# Designing an antibody Fv against PqqD

The target was the pyrroloquinoline quinone biosynthesis peptide chaperone PqqD from Actinomycetes.

Target sequence: MERPVLGRGVRLIYDKTRQTHVVLHPEGVLVPNRTAVSVLELCDGVTTVPGIAEALGATYAGVREEEVGAVLARLAENGVVRWT

Starting Fv, numbered sequentially along each chain: VH: QVQLQQSDAELVKPGASVKISCKASGYTLKVLFFHWVKQKPEQGLEWIGYIRSNTGTTKYNEKFKGKATLTADKSSSTAYMQLNSLTSEDSAVYFCKMVPPNYWGQGTTLTVSS VL: DIVMTQSQKFMSTSLGNRVSVTCKASQNIDYEVAWFQQKPGQSPKTLIYSASKRHSGVPDRFTGSGSGTDFTLTINNVQSEDLAEYFCQQSRLFPFTFGGGTKLEIK

In silico complex, binder last:
Amino acid sequence: MERPVLGRGVRLIYDKTRQTHVVLHPEGVLVPNRTAVSVLELCDGVTTVPGIAEALGATYAGVREEEVGAVLARLAENGVVRWT
Amino acid sequence: QVQLQQSDAELVKPGASVKISCKASGYTLKVLFFHWVKQKPEQGLEWIGYIRSNTGTTKYNEKFKGKATLTADKSSSTAYMQLNSLTSEDSAVYFCKMVPPNYWGQGTTLTVSS
Amino acid sequence: DIVMTQSQKFMSTSLGNRVSVTCKASQNIDYEVAWFQQKPGQSPKTLIYSASKRHSGVPDRFTGSGSGTDFTLTINNVQSEDLAEYFCQQSRLFPFTFGGGTKLEIK
Repeated sequence: MERPVLGRGVRLIYDKTRQTHVVLHPEGVLVPNRTAVSVLELCDGVTTVPGIAEALGATYAGVREEEVGAVLARLAENGVVRWT
Repeated sequence: QVQLQQSDAELVKPGASVKISCKASGYTLKVLFFHWVKQKPEQGLEWIGYIRSNTGTTKYNEKFKGKATLTADKSSSTAYMQLNSLTSEDSAVYFCKMVPPNYWGQGTTLTVSS
Repeated sequence: DIVMTQSQKFMSTSLGNRVSVTCKASQNIDYEVAWFQQKPGQSPKTLIYSASKRHSGVPDRFTGSGSGTDFTLTINNVQSEDLAEYFCQQSRLFPFTFGGGTKLEIK
């Protein structure tokens, strides 16, 4: 099973000025939506994609596992996430 | 390897407060969410709410707002649930559950008796 | 609140049999249901999430099915260690709610 982790040079931090999480990327700063933040916080290189979906589904209402997978795919395409 | 340990059983009088702890340990991941569930004999399970350990953000079942207060200490990977103004209706086993990984604590029995 | 109904409070079976535990939601919850096993004196344990997906380490004799409002947990080749109470839980809307439970006895 694939285990996503933040991409090289990528950090997720809380920005007190913006009062929200931001992604520090080598090419700039991205402001992810709340769903993307929740997914990114579980990208630890150990939790599998099904494990992330299970965790989010157990915590938030109305989580669809297909949407979690789609968010991860887009984050990977943008270099925010890589596969281990 | 990952363990979730709750505080010992409590016997308390009506009107008191109690604080139940739930500590995650092991050498793997930081726990992100702690959920709390109430179980009474013959009445099943009720979801109380969750706390996000790194921010302290909470979500409560409306039924438990004012009754339960969830807090967390991220440095010790410990979550707490305080129950106030206890009555016999609060007598139950209380479980915490961490996510991720999805593991349950052993339960803490609370008995409210005059 | 969404009411989850498990109409069978008790079920009895023999080793090796197949049993089905049912759960009905008061409204459409798509596939957003989990199943838990609770053995006497123990904490609950996740068996199934998203209606049909087994939690890590759960034997493949446990299967989940259904969508919409009607859901089933099926236990094939029942073993003695399956003596437990089984609960469904919906995660479609807050507050999350559980079914009343089905106790499985093995004669």

Nothing here was measured experimentally: all structures and binding outcomes are computed predictions.

## Around the target's Glu54–Ala58 helix

Introduced into the starting binder, VL Y49M and VL R92M were a predicted improvement for binding. At framework position 49, methionine kept tyrosine's packing on target Glu54 and also reached Ala58, perhaps through its flexibility. VL Met92 preserved a backbone hydrogen bond to target Gly62, while VL Tyr31 lost its bonds to Glu65 and Glu66. Neither edit was tested alone, and both passed into the new incumbent.

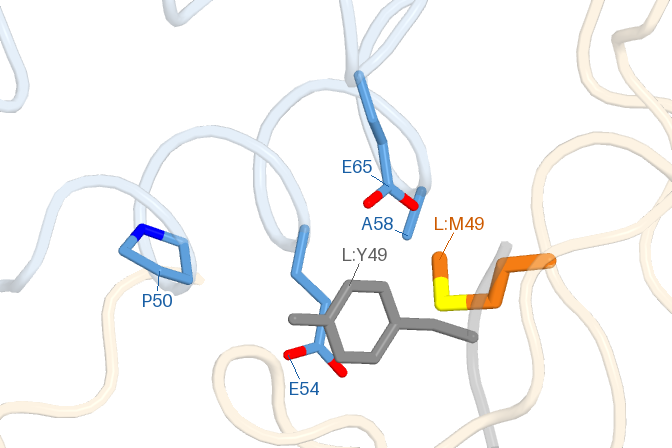
VL Y49M near target Glu54 and Ala58, with the old side chain gray, the new one orange and target residues blue. Each close-up shows one of several predicted models, with close polar atoms joined by dashes; the text counts only contacts that most of the models share.

VH V99F with VH N102D yielded a mutant predicted to grip the target far less firmly than the incumbent, with no reliable pose. In CDR-H3, Val99 had rested against target Glu54, Ala55 and Ala58, and Asn102 had hydrogen-bonded to Glu54. Phenylalanine may have crowded the helix, and aspartate may have repelled the glutamate.

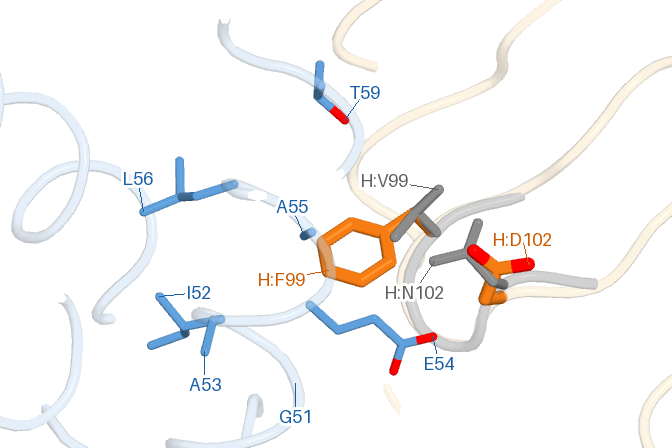
VH V99F and N102D overlaid on the incumbent's pose, near target Glu54 and Ala55.

Carrying VH F33G and VH V99W, the binder was severely impaired in predicted binding and could not be placed with confidence. Glycine removed a CDR-H1 ring that had spanned target Leu42, Ala55, Thr59 and Tyr60, while tryptophan was plausibly too bulky for valine's place.

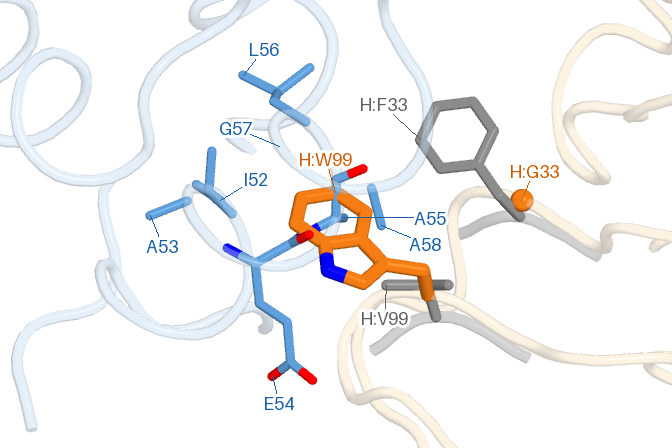
VH V99W and F33G overlaid on the incumbent's pose, near target Glu54, Ala55 and Ala58.

## Target Tyr60, Ala61 and Glu41

VL D30Q and VL F94V were a major predicted setback, leaving the pose uncertain. VL Asp30 had only grazed target Arg64, whereas VL Phe94 in CDR-L3 had packed on Tyr60 and Ala61. Losing the ring seemed the likelier cause, although losing a negative charge near arginine could have contributed.

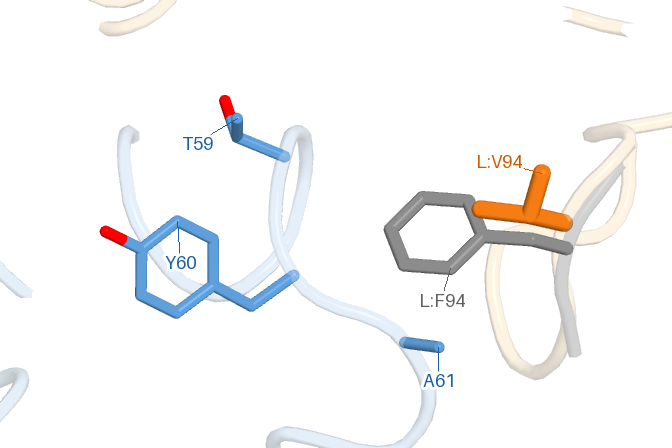
VL F94V overlaid on the incumbent's pose, beside target Tyr60 and Ala61.

VH F33V with VL F94Y gave a much weaker predicted grip and no dependable model of the complex. Both phenylalanines had touched target Tyr60. Valine probably lacked the reach, while tyrosine kept a ring but added a hydroxyl that may have fitted poorly.

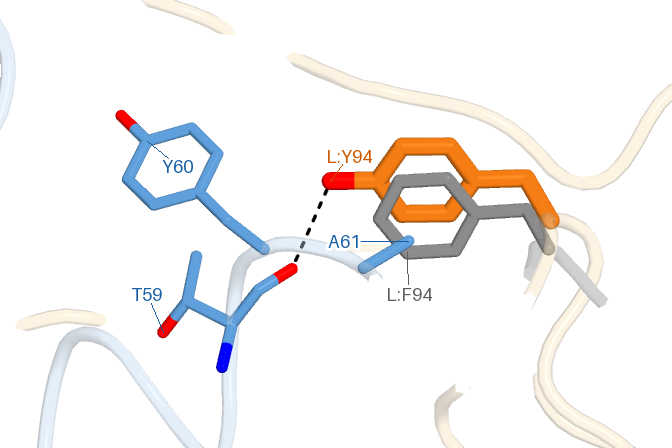
VL F94Y beside target Thr59, Tyr60 and Ala61.

With VH F33D and VL F94S, predicted binding was again badly impaired and the pose unresolved. Short polar side chains replaced both rings, presumably giving up the packing around target Tyr60 and putting a charge near nonpolar Leu42 and Ala55.

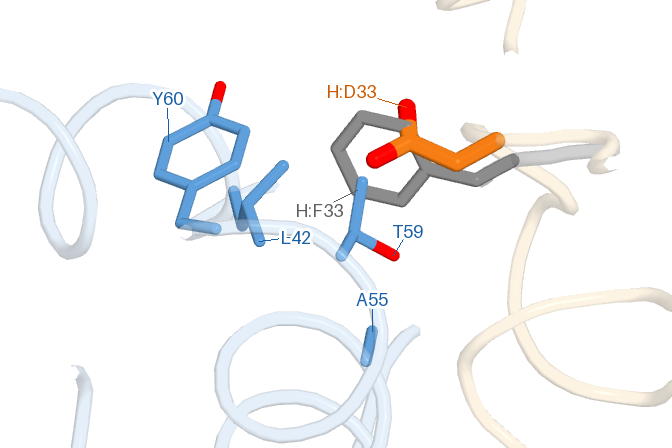
VH F33D overlaid on the incumbent's pose, among target Leu42, Ala55, Thr59 and Tyr60.

VH R52K and VL F94E were a large setback for predicted binding, with no trustworthy pose. In CDR-H2, Arg52 had held target Glu41 by a salt bridge and a bond to its backbone. Lysine kept the charge but offered fewer hydrogen-bonding options, and glutamate was probably a poor substitute for the ring against target Tyr60 and Ala61.

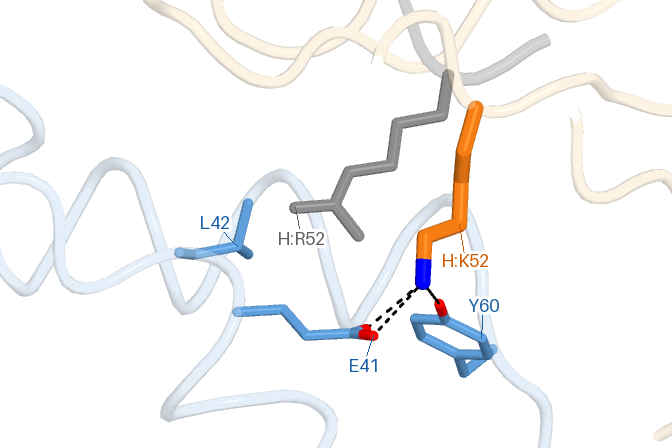
VH R52K near target Glu41, Leu42 and Tyr60.

## The Ala55–Thr59 surface and the adjoining loop

VH V99L with VL E32F yielded a mutant expected to grip about as firmly as the incumbent, which stayed in place. Leucine kept target Glu54 and Ala55 but lost Ala58. In CDR-L1, phenylalanine extended glutamate's contact with target Gly62 to Val63 and Arg64. The edits may have offset each other, or both may have been neutral.

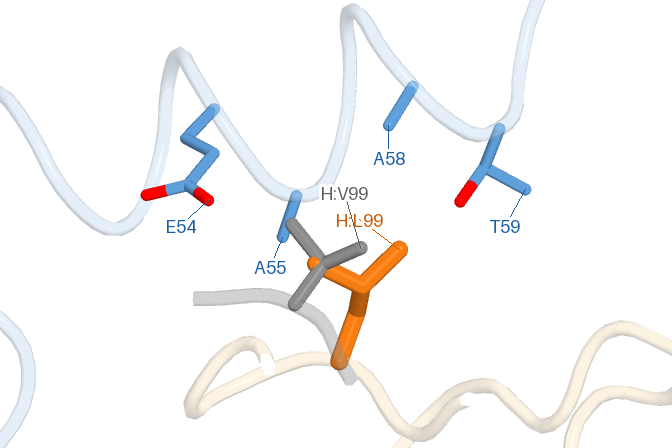
VH V99L against target Glu54, Ala55, Ala58 and Thr59.

Carrying VH R52K and VH V99N, the binder fell far below the incumbent in predicted binding and lacked a convincing pose. Asparagine put a polar amide where valine had met target Ala55 and Ala58. Both mutants containing VH Lys52 had now fared poorly, suggesting that target Glu41 preferred arginine, though that edit was never isolated.

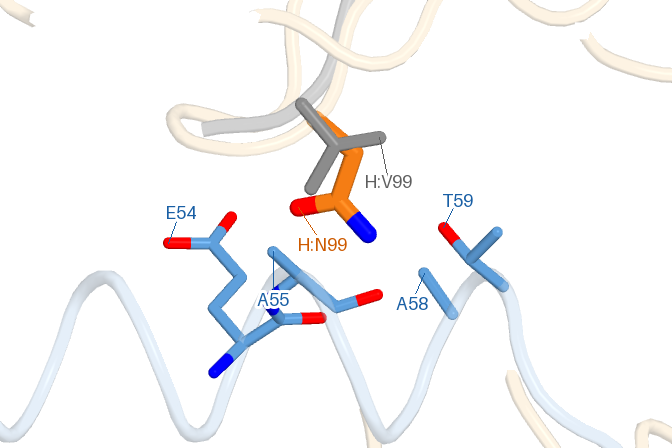
VH V99N overlaid on the incumbent's pose, near target Glu54, Ala55 and Ala58.

VH H35T and VH Y50T were a predicted setback, and the pose shifted. Histidine had hydrogen-bonded to and packed on target Thr59, but its replacement only brushed Ala58. VH Thr50 kept Thr59, packed on Ala58 and bonded to its backbone, yet lost Tyr60, as did VH Phe33. The smaller side chains apparently could not maintain the original fit.

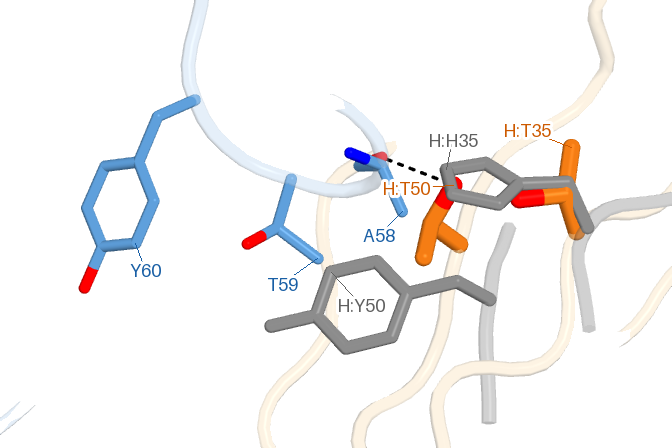
VH Y50T and H35T beside target Ala58, Thr59 and Tyr60.

VH F33Y with VL E32H produced a weaker predicted grip than the incumbent's. Tyrosine gained a hydrogen bond to target Tyr60 but gave up Leu42 and Ala55, while histidine added Val63 to the Gly62 contact. The new bond may not have repaid the lost nonpolar packing.

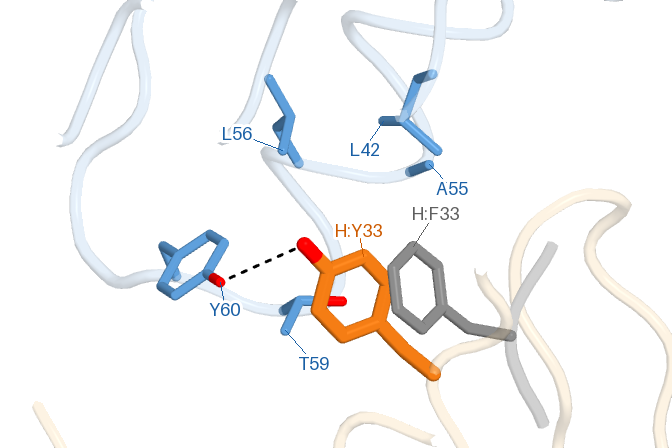
VH F33Y among target Leu42, Ala55, Thr59 and Tyr60.

With VH Y50M and VL F96L, the mutant was heavily impaired in predicted binding and had no settled pose. The tyrosine had covered target Thr59 and Tyr60, and the phenylalanine Thr59 and Ala61. Both replacements were hydrophobic, so ring shape may have mattered here beyond nonpolar character.

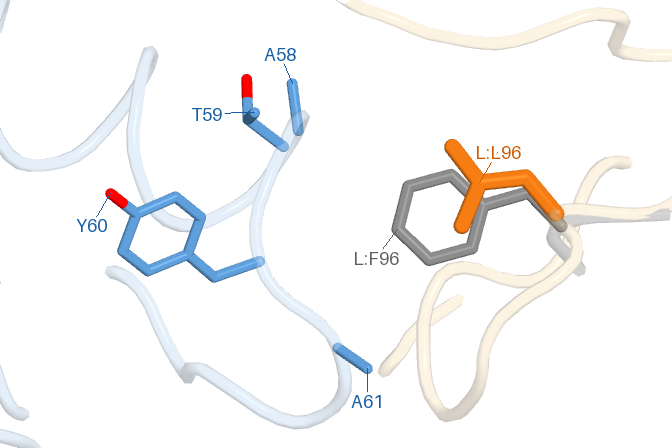
VL F96L overlaid on the incumbent's pose, near target Thr59, Tyr60 and Ala61.

## The flanks: target Gly62–Glu66 and Leu42–Thr47

Introduced into the incumbent, VL E32N and VL K53R were a predicted improvement, and both were kept. Asparagine retained the contact with target Gly62 and added a hydrogen bond to the Val63 backbone, a natural role for an amide. In CDR-L2, arginine preserved lysine's salt bridge to target Glu65, and VL Tyr31 regained its bond to Glu66. Removing a negative charge near these glutamates may also have helped, though it had not sufficed in earlier mutants.

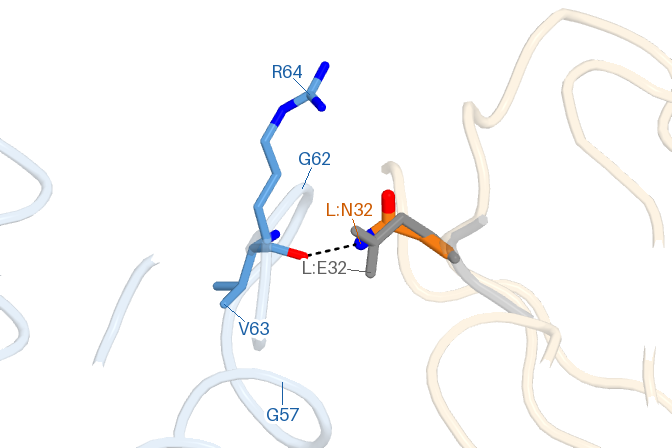
VL E32N beside target Gly62, Val63 and Arg64.

VH L32T with VL Y31F yielded much the same predicted grip as the incumbent and was not adopted. Leucine had packed on target Leu42, and tyrosine had touched Arg64 and bonded to Glu66; neither replacement made a lasting contact. VH Val31 and VH Pro100 picked up Leu42, which may have compensated.

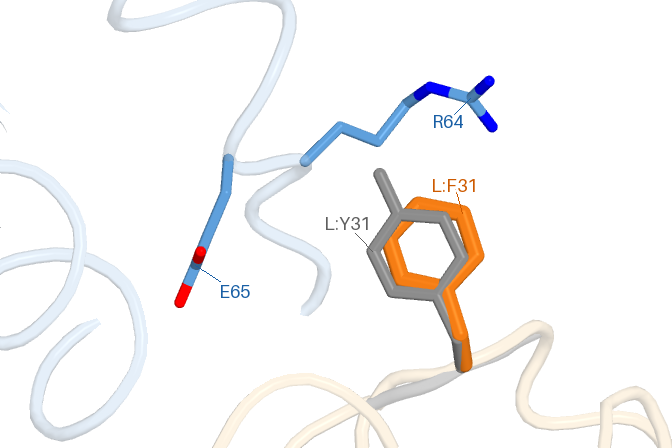
VL Y31F near target Arg64 and Glu65, with the previous binder overlaid on the new pose.

Carrying VH L29A and VH V99T, the binder was improved in predicted binding and became the incumbent. Alanine, like leucine, only skimmed the target's Val46 loop. Threonine, similar to valine in shape, kept Ala55 but lost Glu54 and Ala58. These contacts did not explain the gain, but nearby changes might: the VH Lys30 backbone bonded to target Asp44, and VH Asn102 packed on Glu54.

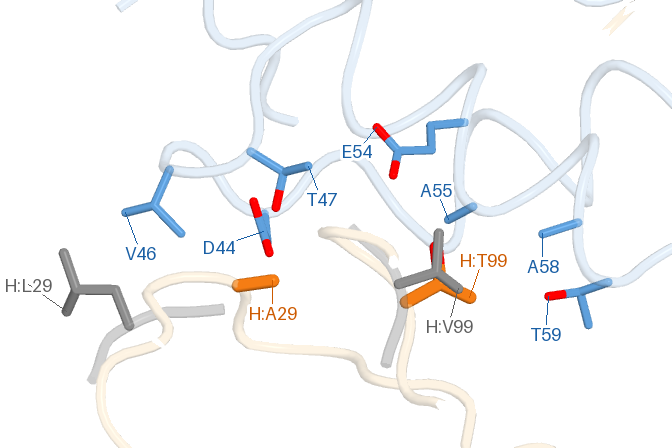
VH V99T and L29A with target Asp44, Val46, Thr47, Glu54, Ala55 and Ala58.

## The whole interface

The best design combined VH L29A and V99T with VL E32N, Y49M, K53R and R92M. It had a confidently modelled interface and was predicted to bind far better than the starting Fv.

Final sequence: VH: QVQLQQSDAELVKPGASVKISCKASGYTAKVLFFHWVKQKPEQGLEWIGYIRSNTGTTKYNEKFKGKATLTADKSSSTAYMQLNSLTSEDSAVYFCKMTPPNYWGQGTTLTVSS VL: DIVMTQSQKFMSTSLGNRVSVTCKASQNIDYNVAWFQQKPGQSPKTLIMSASRRHSGVPDRFTGSGSGTDFTLTINNVQSEDLAEYFCQQSMLFPFTFGGGTKLEIK

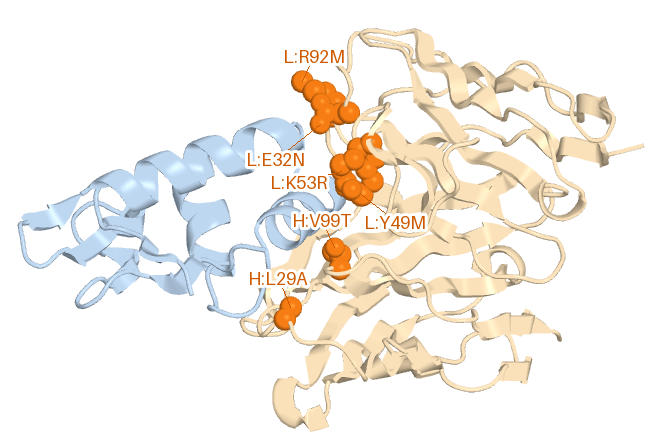
The final complex, with the target pale blue, the binder pale orange and side chains that differ from the start as orange spheres.

Because edits came in pairs, preferences at single positions remained inferences. The predictions favored an aromatic core around target Thr59–Ala61: VH Phe33, VH Tyr50, VL Phe94 and VL Phe96, with VH His35 hydrogen-bonding to Thr59. Against the target helix, they favored a compact, branched side chain at VH 99 and methionine at VL 49.

Around that core, they favored arginines at VH 52 and VL 53 for target Glu41 and Glu65, VH Asn102 and VL His55 as hydrogen-bond partners for Glu54, and VL Asn32 for the Val63 backbone. VL 91 and 92 bonded to target Gly62 through their backbones.

Changes to avoid, on these predictions, were replacing the core rings, even phenylalanine with tyrosine, and probably an aromatic at VH 99, lysine at VH 52 or an acid facing target Glu54.